# Editing a nanobody against an SCP2 sterol-binding domain-containing protein

The target is an SCP2 sterol-binding domain-containing protein from Candidatus Binatus sp.

Target sequence: MTAIADMPVRLADGSTSGLASIVQQFLEQQLADSASRRRRAGRLHGRLGLTATDYRASVTVDFRGDQIAVCDGSAEPLDASIAGTYRSLTELLQGRSNPLIEHLRGRLKVTSRLRNLFLPLRVHRLMKLARDGAR

Starting nanobody, numbered sequentially along the chain: QVQLQESGGGLVQAGGSLRLSCAASGSISSGDALGWYRQAPGKQRELLASIIGGSFIAYADSVKDRFTISRDNAKNTVYLQINSLKPEDTAVYYCNSRKDSEDGGTEDYWGQGTQVTVSS

Predicted structure:
Amino acid sequence: MTAIADMPVRLADGSTSGLASIVQQFLEQQLADSASRRRRAGRLHGRLGLTATDYRASVTVDFRGDQIAVCDGSAEPLDASIAGTYRSLTELLQGRSNPLIEHLRGRLKVTSRLRNLFLPLRVHRLMKLARDGAR
Amino acid sequence: QVQLQESGGGLVQAGGSLRLSCAASGSISSGDALGWYRQAPGKQRELLASIIGGSFIAYADSVKDRFTISRDNAKNTVYLQINSLKPEDTAVYYCNSRKDSEDGGTEDYWGQGTQVTVSS
């Protein structure tokens, strides 16, 4: 058995914000007990920006296939971004809300580039599987 | 199985506008992308605009200030408003449905296309 069964979620060098730490912890927890969820996370590629509008703080989650890096700030180019209050973002990361619905309701602002249009939805589906305890 | 039928093409003078429609039937979910492509003679098919559900909208840079995509979920119809038309917009315009599977693949369905011809 090899280290490829792991999916490291790491804070990038110099990233010290509370938002980056919380995002890193959520992602690590969601992947910790399921090889299936780690394998699905390994299919994701691209940079997803998260902005907590009430704290005026941003992080970037960089899905690299073999690892996930979480960085302070907006590390351009972004493939997609999600902005909202800290509470709205944590509900999303916990798999408790759907970004399509929350965008329609005005609680989240979601953007995507054409080349990676599905990234926010793919991340949501990953978080929802962890939330439901399936596989 | 998805069926897509475009309409609204035709001949229009430069500077004019058209509204293209795409009626979708079959297995369409809110997580599917509906989009518009075009193909001019001798050129590759070009993605112009896409919408997931009613909310995630993206455009190609070449058209973002002239084209508007929208979706009527009740009618399961997607529209492309094309304004300030130029002769170089002459092409067959195709509607597309793209399904994103949980196992990482995508699956595309295409309409037959509608011709837009822009005269100078």

Every structure and binding outcome described here is a computed prediction, not a measurement.

## A33Y

Binder A33, in CDR1, rests against target F118. In the A33Y variant, the binder's predicted hold on the target is far weaker. No reliable bound arrangement emerges, perhaps because a tyrosine ring cannot fit where a methyl group meets F118. The starting design remains the baseline.

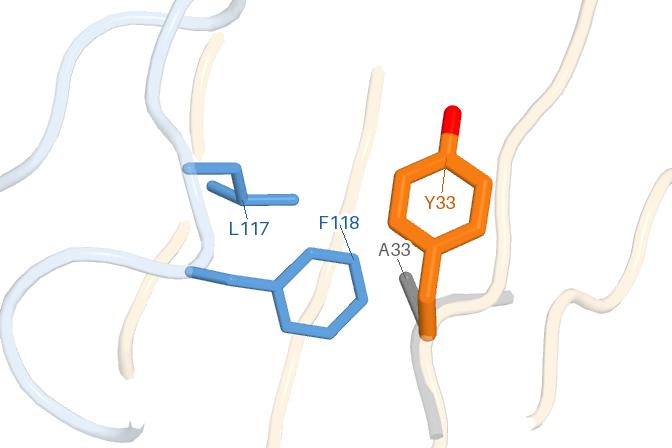
A33Y laid onto the baseline complex near target L117 and F118, with the old side chain gray, the new one orange and target residues blue. Dashes in these pictures mark polar contacts in a single prediction; a bond that most other predictions lack is treated as absent in the text.

## A33L

The same alanine facing target F118 now becomes leucine. Modelled binding under A33L is severely impaired, again without a dependable complex, and the edit is dropped. Leucine is nonpolar and smaller than tyrosine, so the shared problem is probably bulk.

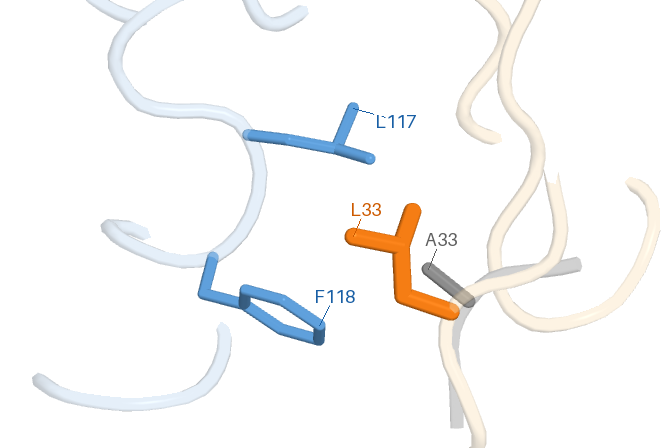
A33L superimposed on the baseline complex beside target L117 and F118.

## F56L

Binder F56, in CDR2, touches target P99, L100, V110 and P120. The predicted affinity of the F56L variant comes out ahead of the baseline. Leucine keeps L100 and V110, gives up the prolines and reaches T111 and S112, while the backbone of binder S55 gains a hydrogen bond to target H103. A branched aliphatic side chain may settle against the target's V110–S112 strand better than a flat ring. F56L enters the baseline.

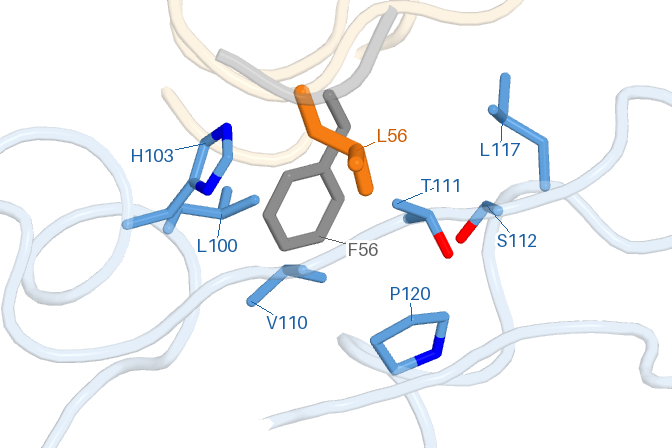
F56L among target L100, H103, V110, T111, S112, L117 and P120.

## A58M

Binder A58, also in CDR2, lies against L114 in a target loop. For predicted binding, A58M is strongly detrimental and is not kept. Methionine extends the contact to target S112 and R113. Elsewhere, binder T106 meets target F118, and binder E102 loses its backbone hydrogen bond to target R43. These distant changes suggest that the long side chain shifts how the whole nanobody sits.

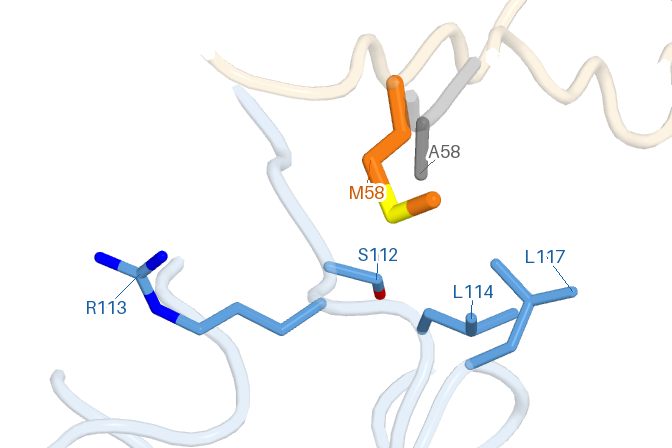
A58M beside target S112, R113, L114 and L117.

## S101D + E102L + G104I

In the binder's CDR3, S101 grazes target R125, and G104 has no lasting contact. E102 forms a salt bridge with target R40 and a backbone hydrogen bond to R43. Together, the edits bring a large predicted improvement over the baseline, and all three are carried forward.

Binder L102 keeps the backbone bond and lies against target R40, R122 and R125, while D101 and I104 make no persistent contact. Binder D103 now forms salt bridges with target R40 and R43, and binder I52 reaches target L121, although binder S55 loses a hydrogen bond to the backbone of target L100.

Arginine has a hydrocarbon stem as well as a charged tip, so the loop may now suit both, with leucine covering stems and aspartate pairing with tips. No single edit can be given the credit.

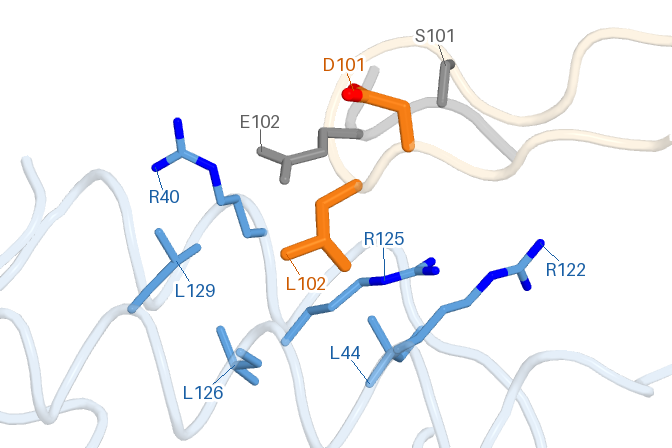
E102L and S101D with target R40, L44, R122, R125, L126 and L129.

## I52L

Binder I52, in CDR2, sits in a hydrophobic patch formed by target L100, L117, F118 and L121. I52L is computed to bind more tightly and joins the baseline. Leucine touches the same residues, and binder S55 regains its hydrogen bond to the backbone of target L100. Moving the side chain's branch point outward may let the loop seat more comfortably.

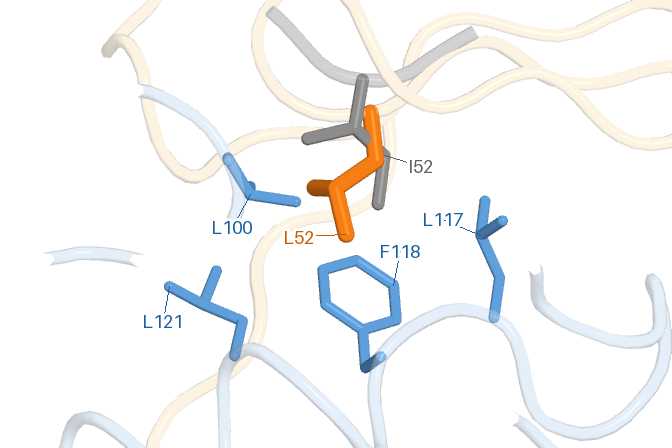
I52L against target L100, L117, F118 and L121.

## D100W

Binder D100, in CDR3, touches target F118 and R122, forms salt bridges with R122 and R125, and makes a backbone hydrogen bond to R125. In the D100W variant, the modelled hold on the target is much weaker, with no trustworthy complex. Tryptophan removes the negative charge and adds a large ring system, and either could disrupt this site. Aspartate stays.

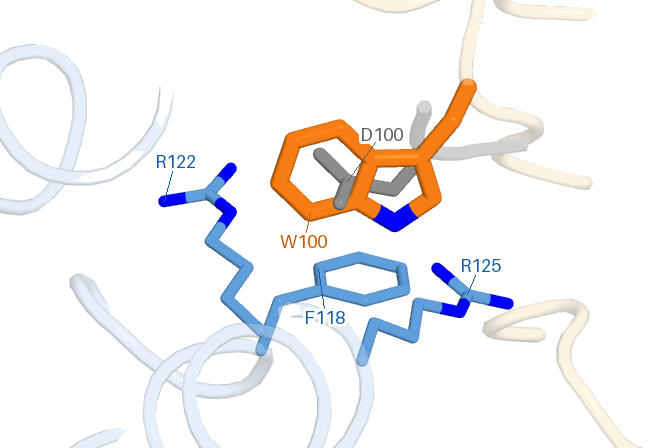
D100W overlaid on the baseline complex near target F118, R122 and R125.

## A58D

Here the binder alanine beside target L114 becomes aspartate. Predicted binding under A58D is essentially preserved. Aspartate touches target R113 and L114 and hydrogen-bonds to the L114 backbone, while binder L56 loses a contact with target L117. The gain and loss may offset each other, and this short side chain seems easier to accommodate than methionine. The baseline keeps alanine.

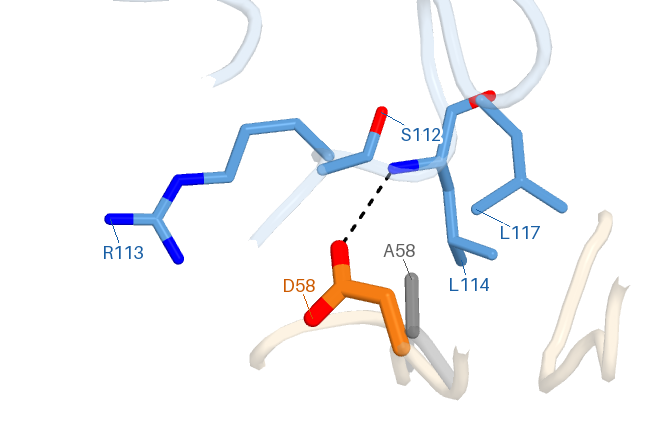
A58D next to target S112, R113, L114 and L117.

## A33S

Binder A33, against target F118, gains a hydroxyl group. The computed affinity of the A33S variant comes out about even with the baseline, which stays as it is. Serine maintains the F118 contact. Set beside tyrosine and leucine, it suggests that small size matters more here than hydrophobicity.

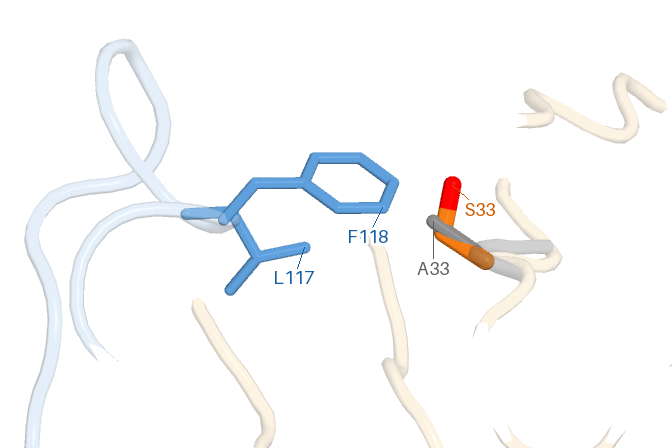
A33S facing target L117 and F118.

## G53R

Binder G53, in CDR2, only brushes target L100. For modelled binding, G53R is detrimental, so glycine is retained. Arginine touches target L100 and I101, but the added contact does not explain the decline. Possible costs are a charge beside nonpolar residues and the loss of glycine's backbone freedom.

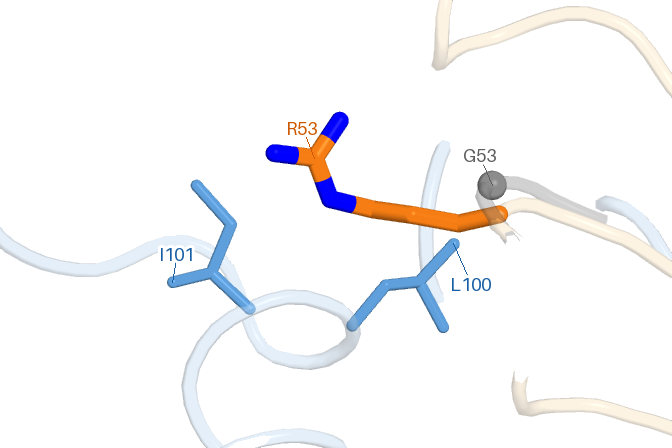
G53R alongside target L100 and I101.

## D100K + L102I + D103N

These binder residues all face arginines. D100 pairs with target R122 and R125, D103 pairs with R40 and R43, and L102 lies against R40, R122 and R125. The prediction is a steep decline from the baseline, with no credible bound arrangement, and the set is discarded. Reversing one negative charge and neutralizing another probably undermines binding to this positive surface, though the edits' effects cannot be separated.

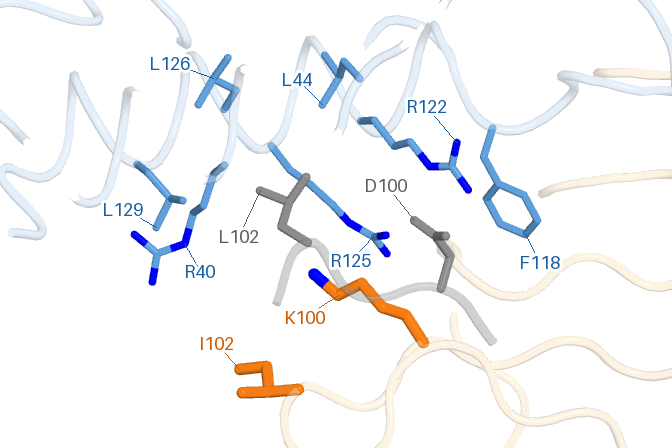
D100K and L102I laid onto the baseline complex with target R40, L44, F118, R122, R125, L126 and L129.

## S55I + A58P + L102I

Binder S55 touches target L104 and hydrogen-bonds to the backbone of target L100. Binder A58 meets target L114, and binder L102 covers target R40, R122 and R125. This combination is computed to bind far more weakly and is not adopted.

Binder I55 touches target L100, H103 and L104 but lacks the hydroxyl for the hydrogen bond. Binder P58 meets target R113, L114 and L117, while binder L56 loses target S112. Binder I102 trades target R122 for L126 and loses the backbone bond to R43. The missing hydrogen bonds or proline's rigidity could be responsible, but no edit is isolated.

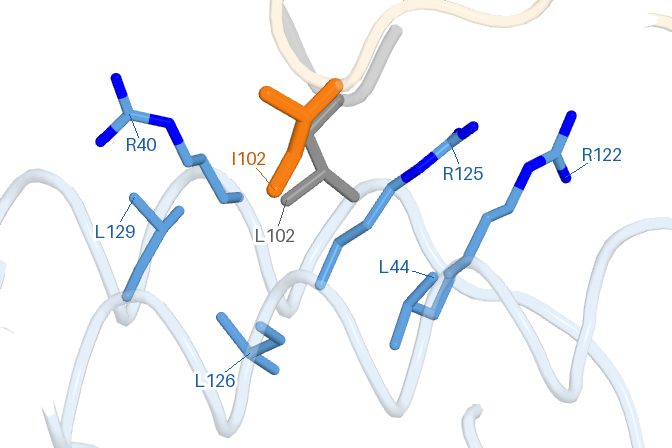
L102I among target R40, L44, R122, R125, L126 and L129.

## L52V

Binder L52 spans target L100, L117, F118 and L121. In the L52V variant, the predicted hold is weaker, so leucine stays. Valine keeps the other partners but no longer reaches L121, suggesting that it is too short to cover the patch.

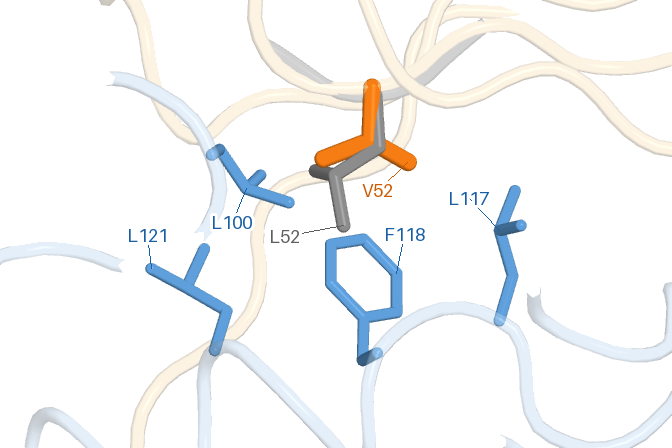
L52V with target L100, L117, F118 and L121.

## D100Y

Tyrosine replaces the binder aspartate that touches target F118 and pairs with R122 and R125. Computed binding under D100Y is heavily impaired, no convincing complex forms, and the edit is set aside. Aromatic rings can stack on arginine, but as with tryptophan, that seems a poor substitute for a compact negative charge here.

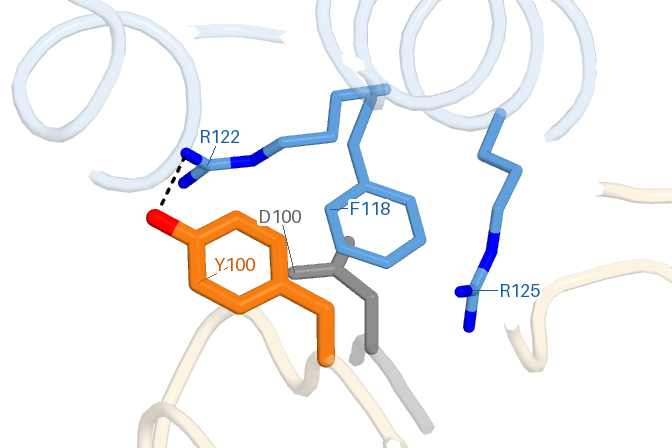
D100Y near target F118, R122 and R125.

## L52E

Glutamate replaces the binder leucine among target L100, L117, F118 and L121. The predicted affinity of the L52E variant comes out far behind the baseline, and its placement on the target is uncertain. Burying a carboxylate in this nonpolar patch would strip away its water without supplying a charged partner, a likely cause. Leucine is kept.

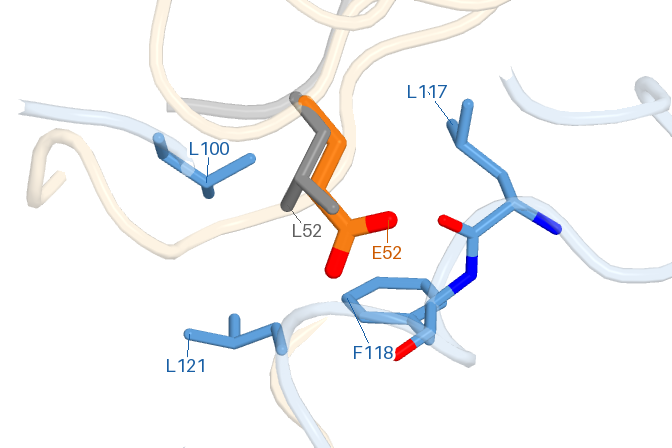
L52E superimposed on the baseline complex among target L100, L117, F118 and L121.

## G31I + L52I + L102E

Binder G31, in CDR1, lightly touches target F118, L121 and R125. The other edits restore the starting residues at binder L52, in the hydrophobic patch, and binder L102, among the arginines. For predicted binding, the combination is strongly detrimental, and the baseline stands.

Binder I31 finds no stable partner, and I52 keeps only target L117 and F118. Binder E102 touches target R125 and forms a salt bridge with R40, while binder D103 loses its R40 bridge and its backbone bond to R43. Binder D32 gains target F118 and a bridge to R125, and binder S50 replaces L56 against target L117. Thinner hydrophobic coverage and competition for R40 may outweigh the gains, though each edit's share is unknown.

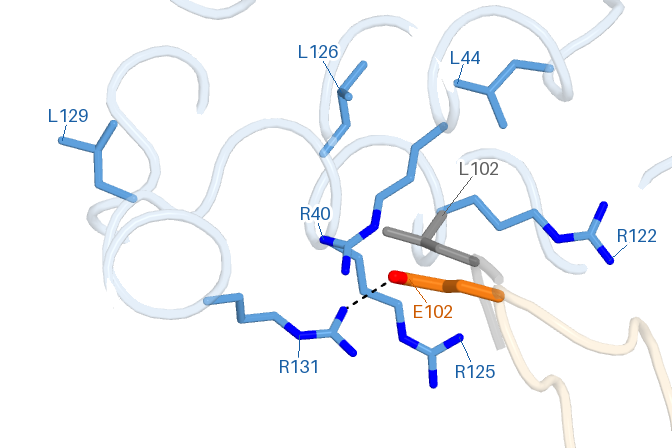
L102E with target R40, L44, R122, R125, L126, L129 and R131.

## Y59H

Binder Y59, in CDR2, makes only glancing contact with target L114. The prediction for Y59H shows no real departure from the baseline, so tyrosine remains. Histidine is just as peripheral, which probably explains the tolerance. Binder D103 gains a salt bridge with target R39, without evident benefit.

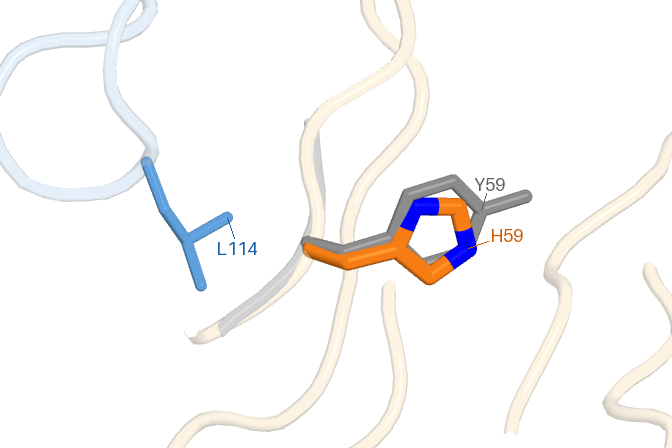
Y59H beside target L114.

## The final design and what the target wants

The best design carries I52L + F56L + S101D + E102L + G104I. It is predicted to bind far better than the starting nanobody, with a confidently modelled interface.

Final sequence: QVQLQESGGGLVQAGGSLRLSCAASGSISSGDALGWYRQAPGKQRELLASILGGSLIAYADSVKDRFTISRDNAKNTVYLQINSLKPEDTAVYYCNSRKDDLDIGTEDYWGQGTQVTVSS

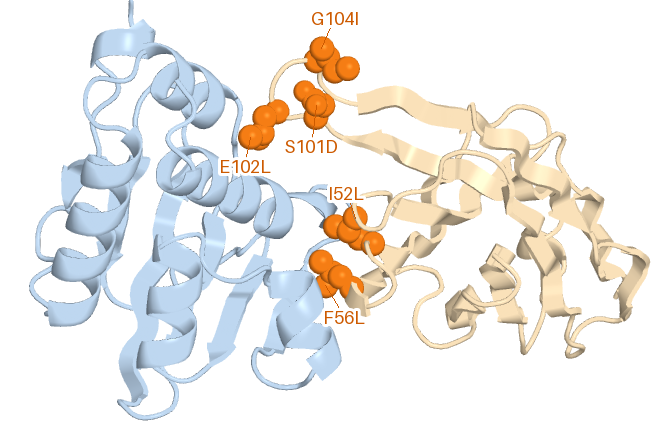
The final complex, with the target pale blue, the binder pale orange and the side chains that differ from the start as orange spheres.

On the target's hydrophobic surface, the predictions favor well-fitted aliphatic side chains. Leucine at binder position 52 covers target L100, L117, F118 and L121, and leucine at 56 extends the contact to the V110–S112 strand. Binder S55 adds a hydrogen bond to the target backbone, while binder L47 and R98 rest against target L114 and F118, respectively.

At the target's arginines, the predictions favor aspartate at binder position 100, facing R122 and R125. The best design also pairs binder D103 with target R40 and R43 and lays binder L102 along the arginine side chains, although neither position was tested alone.

Elsewhere on the binder, the predictions favor small residues: alanine or serine at 33, glycine at 53, and alanine or aspartate at 58. They argue against bulk at 33, arginine at 53, methionine at 58, a shorter or charged side chain at 52, and aromatic rings in place of the aspartate at 100.